A minibinder for a bacterial SpoVG family protein

The binder covers a surface of strands and loops on a bacterial SpoVG family protein. One loop presents aspartate, phenylalanine, lysine and threonine in a row, while the strands mix hydrophobic side chains with charged ones.

Target sequence: MATTKKKQQETTTPQVEARIDRLVDGDFKTKAFASATIGGAFAVHGIRVIESDKGRFISMPQDSYKKNGETKYNDTFHAITAEARNALVDAVNDAYEQKLQEQQEQKGDAPDQAMSQQM

Starting binder, a helical chain of 83 residues: QSFAALMEKYKIPEGLYKDARQMYREMVKNGLTDKMIEEFMSRFADIAKDNGGKPAMNVTLRAEDVFIDMVERRKAELAAAAQ

Modelled complex:
Amino acid sequence: MATTKKKQQETTTPQVEARIDRLVDGDFKTKAFASATIGGAFAVHGIRVIESDKGRFISMPQDSYKKNGETKYNDTFHAITAEARNALVDAVNDAYEQKLQEQQEQKGDAPDQAMSQQM
Amino acid sequence: QSFAALMEKYKIPEGLYKDARQMYREMVKNGLTDKMIEEFMSRFADIAKDNGGKPAMNVTLRAEDVFIDMVERRKAELAAAAQ
Repeated sequence: MATTKKKQQETTTPQVEARIDRLVDGDFKTKAFASATIGGAFAVHGIRVIESDKGRFISMPQDSYKKNGETKYNDTFHAITAEARNALVDAVNDAYEQKLQEQQEQKGDAPDQAMSQQM
Repeated sequence: QSFAALMEKYKIPEGLYKDARQMYREMVKNGLTDKMIEEFMSRFADIAKDNGGKPAMNVTLRAEDVFIDMVERRKAELAAAAQ
């Protein structure tokens, strides 16, 4: 059988690493800005972590331009396969969750234990 | 200066008052100047016009971009003054 030992991660989707450049404070849908390193060789900036009532999603960097007096937006970078999209989304979400955990640990957040032992 | 006066002055569509009010509160909370708040409302009105005056994710995200840019400018001003 010639199909053993083929490793998909080596041939079709480059490694994606992500980092959170900064968290956004406030009651906004934009929660963070992120960057990604693709295949150890290219950097993408301007990725966003968005949280809405329907959940979190990742927004790609965009250009804007005017057409007929209206502003239009165009992604300057996007994945063209589902595997690459999932790798990018997972990397950014994982970096975001880690950044939030680091922020929480820096604050020394401890739960209030004011509950009486009488119960 | 009041939120109602800003809505009237900049002709913010009523369908976007909820978004505009939330942004106003965040600008005040972050210490943006009255001049910056008026600049935001002008740019928000343009965003609203470009999107038909109705709430949409793009309207919200573009408004947040304007706000974030203004916070960065304010931070740079304060950092330069502290030098």

Every structure here is computed, and every statement about binding is a prediction from a modeled interface, not a measurement. Each trial mutates the parent sequence, meaning the best binder so far.

Trial 1. Serine goes in place of Gln22, which hydrogen bonds to target Asp27, and lysine in place of Asp46, which has no steady partner. In prediction, the mutant looks about as good as its parent. Ser22 only grazes Asp27, Lys46 nears the similarly charged target Lys66, and binder Asp50 loses target Thr71. These changes apparently cost little, but neither mutation is kept.

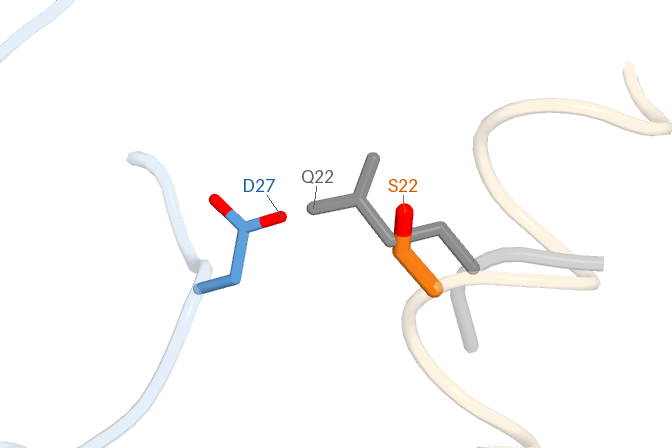
Serine in place of Gln22 near target Asp27, with the old side chain gray, the new one orange and the target blue. Each close-up shows one of several predicted models, with close polar atoms joined by dashes; a bond that most other predictions lack is treated as absent in the text.

Trial 2. Methionine goes in place of Glu26, which lies against target Gly26 to Phe28, and serine in place of Glu64, which touches target Phe28 and hydrogen bonds to target Lys29 and Thr30. The predicted verdict is reduced binding. No reliable pose emerges. Both glutamates bond to the loop's backbone, so either loss could loosen it.

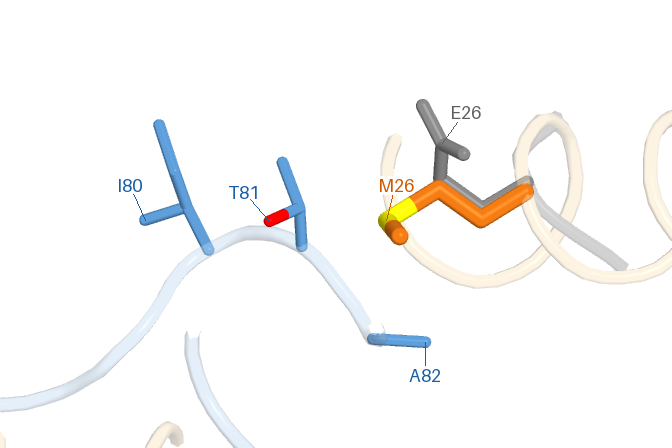
Methionine in place of Glu26, old binder overlaid on the new pose, with target Ile80, Thr81 and Ala82.

Trial 3. Glutamate goes in place of Asp50, which hydrogen bonds to target Thr71, and glutamine in place of the loop-binding Glu64. Relative to the parent sequence, the pair lowers predicted affinity. The binder's placement becomes uncertain. Neutral glutamine may accept the loop's hydrogen bonds less well than a carboxylate.

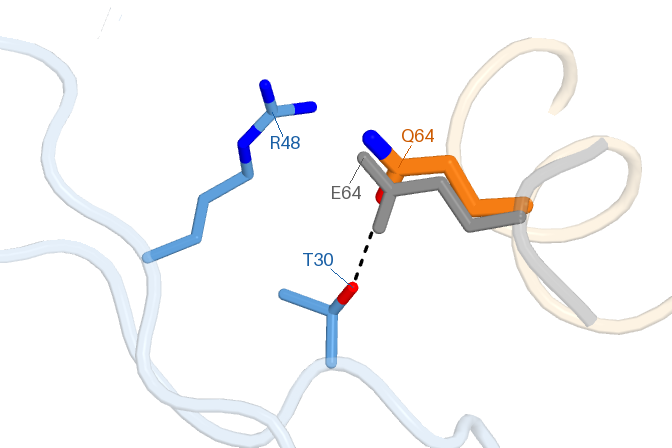
Glutamine in place of Glu64, old binder overlaid on the new pose, with target Thr30 and Arg48.

Trial 4. Arginine in place of Glu26 joins glutamine in place of Glu64, altering two contacts with the target loop's backbone. This variant shows a computed loss in affinity. Its contacts are unresolved, though added positive charge may be unwelcome near target Lys29.

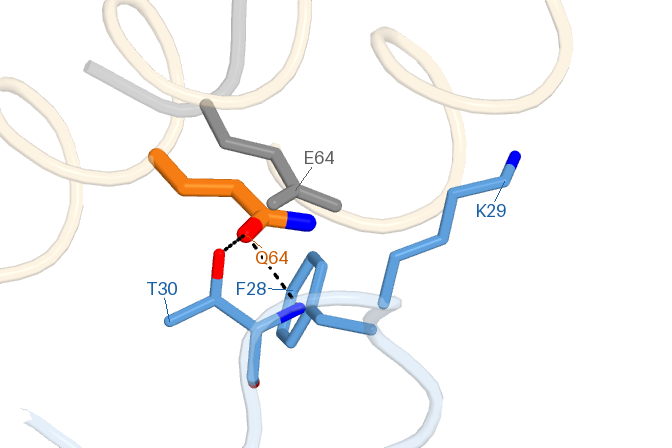
Glutamine in place of Glu64, with target Phe28, Lys29 and Thr30.

Trial 5. Tryptophan goes in place of Glu64 at the loop, and tyrosine in place of Asp65, which forms a salt bridge with target Arg48. As modeled, the mutant looks like a step backward. It has no dependable pose, perhaps because bulky rings cannot reproduce the acids' polar interactions.

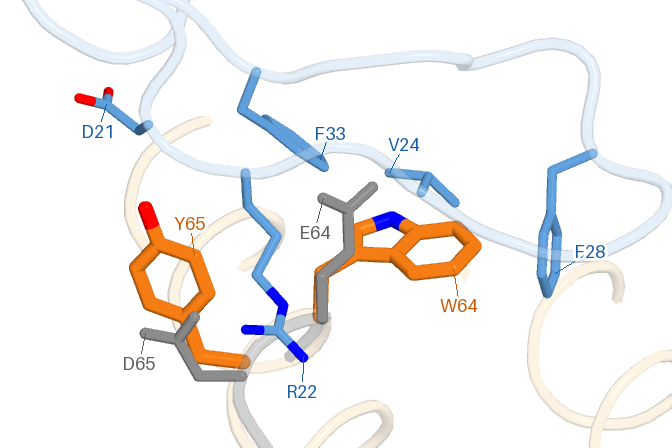
Tryptophan and tyrosine in place of Glu64 and Asp65, old binder overlaid on the new pose, with target Arg22, Val24, Phe28 and Phe33.

Trial 6. Leucine goes in place of Glu64 and tyrosine in place of Phe67, both neighbors of target Phe28. The computed verdict is weaker binding. The complex cannot be placed with confidence. Leucine's side chain forms no hydrogen bonds, a plausible cause, although the tyrosine may contribute.

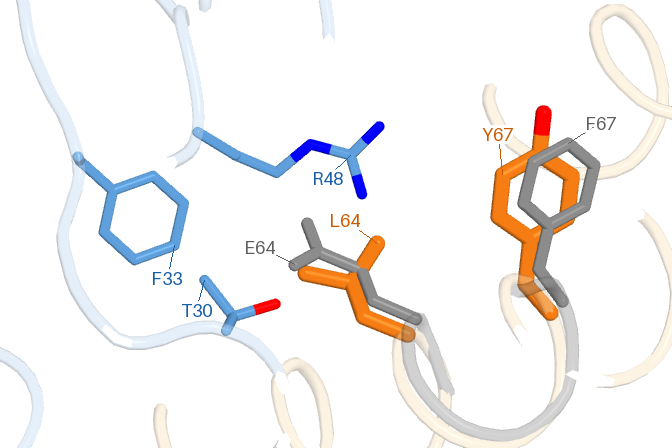
Leucine and tyrosine in place of Glu64 and Phe67, old binder overlaid on the new pose, with target Thr30, Phe33 and Arg48.

Trial 7. Proline goes in place of Arg62, which rests on target Tyr73, and leucine in place of Glu72, which pairs with target Arg22. Against the parent sequence, predicted affinity falls. The binding geometry is unsettled. Proline may distort the fourth helix, and leucine cannot keep the salt bridge.

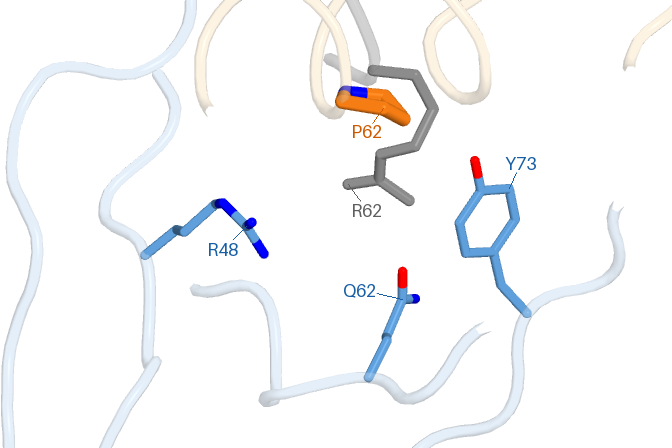
Proline in place of Arg62, with target Arg48, Gln62 and Tyr73.

Trial 8. Glutamine goes in place of Met57, which contacts target Lys29, Ile50 and Phe57, and tyrosine in place of Glu72, the partner of target Arg22. The variant registers a loss in modeled affinity. No trustworthy arrangement results; poorer hydrophobic packing or the missing charge pair could be responsible.

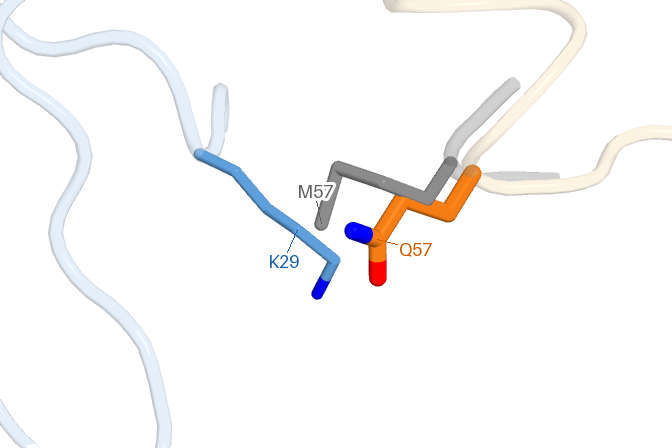
Glutamine in place of Met57, old binder overlaid on the new pose, with target Lys29.

Trial 9. Glutamate goes in place of Asp65 and glutamine in place of Glu72, the partners of target Arg48 and Arg22 respectively. In prediction, this looks like a setback. The pose is doubtful despite such conservative mutations, suggesting that reach at position 65 or charge at 72 matters.

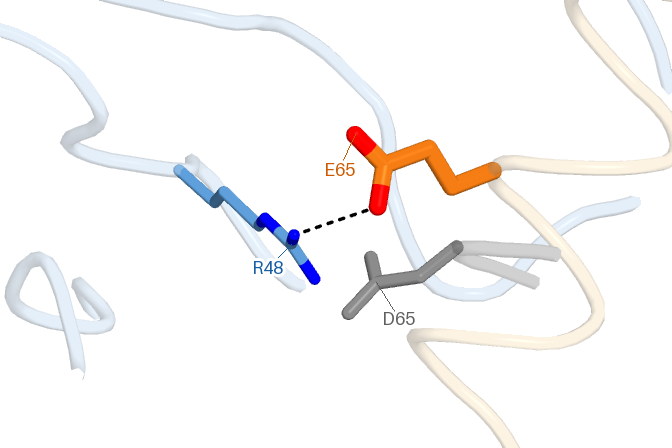
Glutamate in place of Asp65, with target Arg48.

Trial 10. Threonine goes in place of Asp50, which bonds to target Thr71, and lysine in place of Ile68, which sits against target Val24 and Phe33. The verdict is reduced predicted binding. The new contacts are uncertain, but burying a charge in that hydrophobic patch is probably costly.

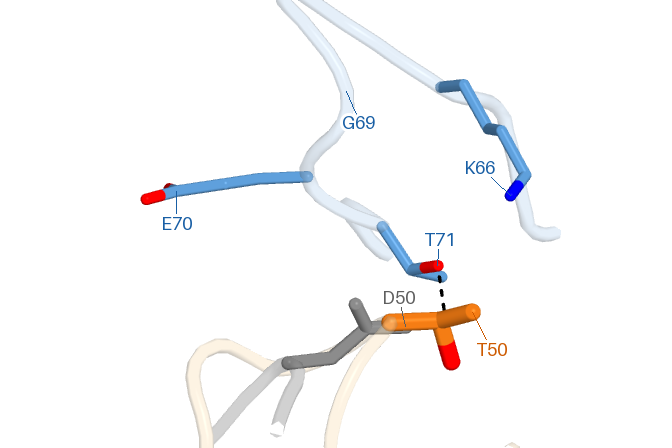
Threonine in place of Asp50, with target Lys66, Gly69, Glu70 and Thr71.

Trial 11. Tyrosine goes in place of both Met57, which touches target Lys29, Ile50 and Phe57, and Asp65, which pairs with target Arg48. Compared with the parent sequence, still the starting binder, this lowers expected affinity. No convincing pose appears, possibly through crowding or loss of the salt bridge.

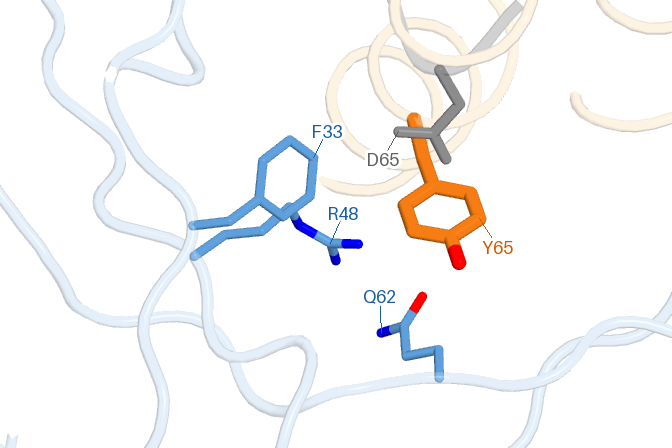
Tyrosine in place of Asp65, with target Phe33, Arg48 and Gln62.

Trial 12. Alanine goes in place of Phe67, which leans on target Phe28, and isoleucine in place of Val71, which has no steady target contact. This variant shows a large gain in predicted affinity and becomes the parent sequence. Ala67 hardly reaches Phe28, but binder Ile71 and Ile68 now both meet that ring. Ile68 also trades target Phe33 for Thr30, and binder Asp19 gains a salt bridge with target Lys29. Removing bulk may let the loop settle against the isoleucines, although neither mutation is tested alone.

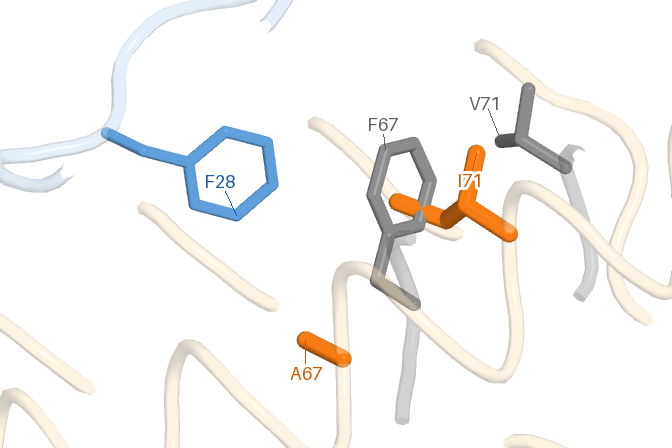
Alanine in place of Phe67 and isoleucine in place of Val71, with target Phe28.

Trial 13. Serine again goes in place of Gln22, which hydrogen bonds to target Asp27, and lysine in place of the unpartnered Asp46. As modeled, the mutant looks like an improvement, and both mutations are carried forward. Ser22 keeps the hydrogen bond, binder Asn58 gains contact with target Tyr73, and Lys46 again approaches target Lys66. The contrast with trial 1 suggests that the repacked interface brings the loop within serine's shorter reach, though either mutation could supply the gain.

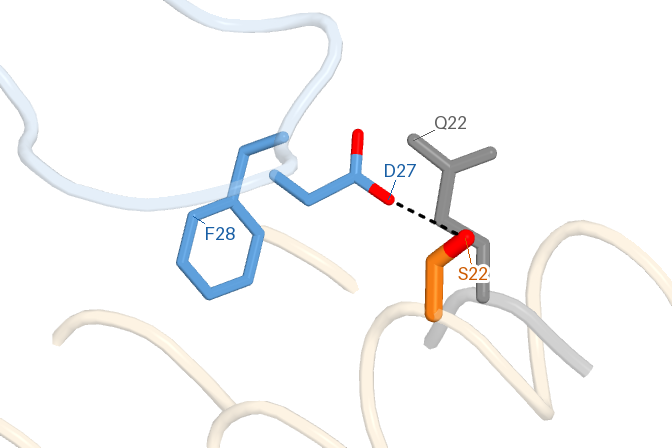
Serine in place of Gln22, with target Asp27 and Phe28.

Trial 14. Leucine goes in place of Asp50, which now has a salt bridge to target Lys66 and a backbone hydrogen bond to target Thr71, and serine in place of Asn58, which touches target Tyr73. The predicted verdict is weaker binding. Leu50 merely rests on Thr71, and Ser58 has no steady partner. These losses seem to outweigh any relief from binder Lys46 no longer lying near Lys66.

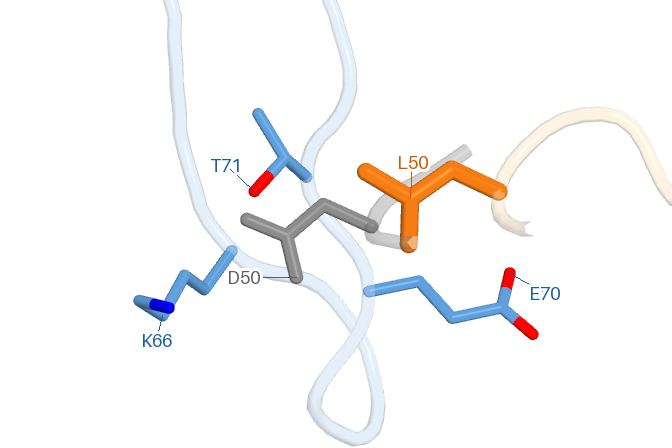
Leucine in place of Asp50, with target Lys66, Glu70 and Thr71.

Trial 15. Glutamate goes in place of Asp19, which pairs with target Lys29, and isoleucine in place of Glu64, which hydrogen bonds to target Lys29 and Thr30. With the parent sequence as baseline, computed affinity drops. Glu19 keeps the salt bridge, and Ile64 still touches target Phe28 and Lys29, but its hydrogen bonds are gone. Packing alone probably cannot replace them.

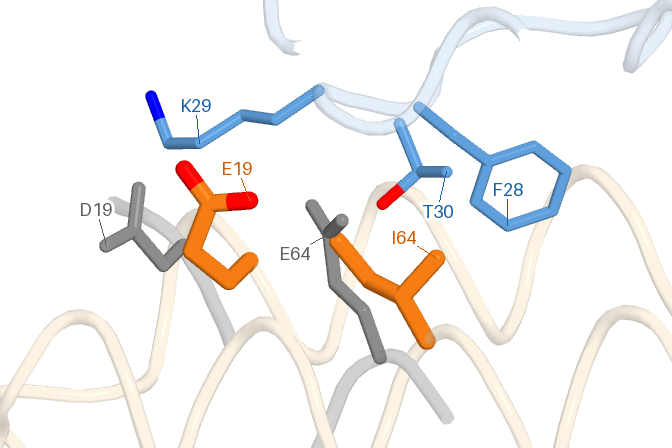
Isoleucine in place of Glu64 and glutamate in place of Asp19, with target Phe28, Lys29 and Thr30.

Trial 16. Aspartate goes in place of Lys46, near target Lys66, and lysine in place of Arg62, which now hydrogen bonds to target Gln62 while lying beside target Tyr73 and Arg48. The variant shows a predicted loss in affinity. Asp46 has no steady contact, and Lys62 stays by Tyr73 and Arg48 without the hydrogen bond. Arginine's branched polar tip may matter, though the reversal at position 46 could too.

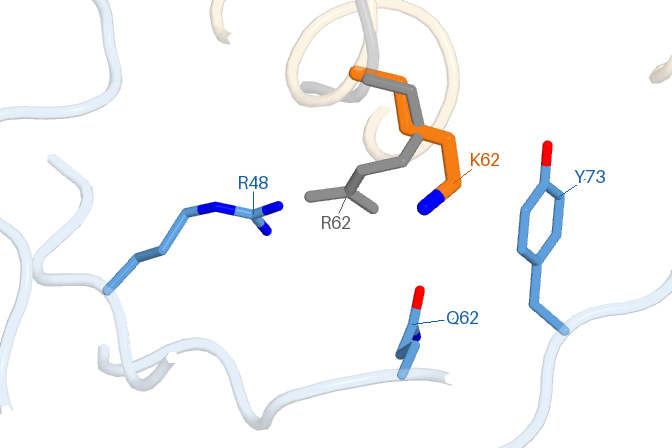
Lysine in place of Arg62, with target Arg48, Gln62 and Tyr73.

Trial 17. Methionine goes in place of Thr60, which contacts target Lys29, and lysine in place of Arg62, the partner of target Gln62 and Tyr73. In prediction, the mutant looks like a step backward. Met60 only brushes Lys29, Lys62 retains just Tyr73, and binder Ile68 loses target Thr30. Both Lys62 variants lack the bond to Gln62, a plausible shared cause.

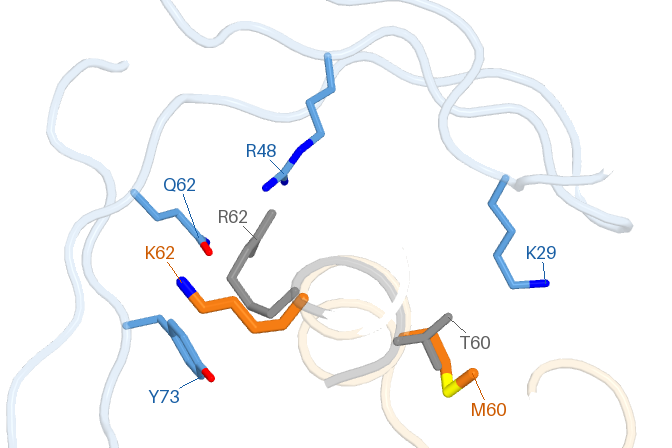
Lysine in place of Arg62 and methionine in place of Thr60, with target Lys29, Arg48, Gln62 and Tyr73.

The best design is that of trial 13, carrying Ser22, Lys46, Ala67 and Ile71. It has a confidently modeled interface and is predicted to bind far better than the start.

Final sequence: QSFAALMEKYKIPEGLYKDARSMYREMVKNGLTDKMIEEFMSRFAKIAKDNGGKPAMNVTLRAEDVAIDMIERRKAELAAAAQ

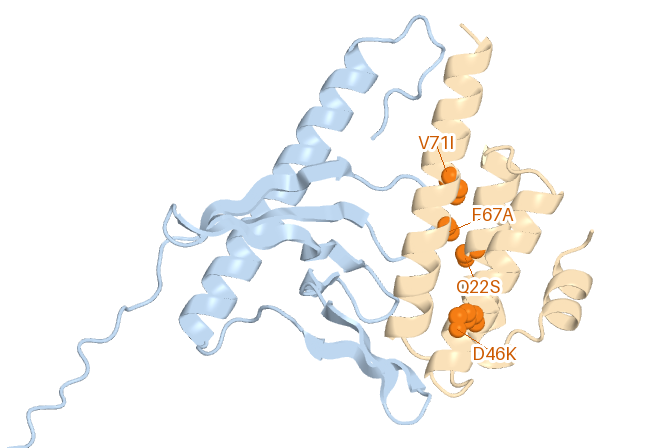
The whole final complex, target pale blue and binder pale orange, with side chains that differ from the start as orange spheres.

The predictions favor a close fit around the target loop from Asp27 to Thr30. Target Phe28 suits hydrophobic neighbors, the binder's Met23, Ile68 and Ile71, together with a small residue at 67. The loop's polar groups suit the binder's Asp19, Ser22, Glu26 and especially Glu64. Every variant replacing Glu64 is predicted to bind worse, although each carries a second mutation.

Along the strands, the models favor binder acids at 50, 65 and 72, facing target Lys66, Arg48 and Arg22, and arginine at 62, facing target Gln62 and Tyr73. Contacts reveal no benefit from binder Lys46 itself. Within the limits of paired mutations, the predictions argue against removing those acids, replacing Met57 with a polar or aromatic residue, placing charge at 68, or putting proline in the fourth helix.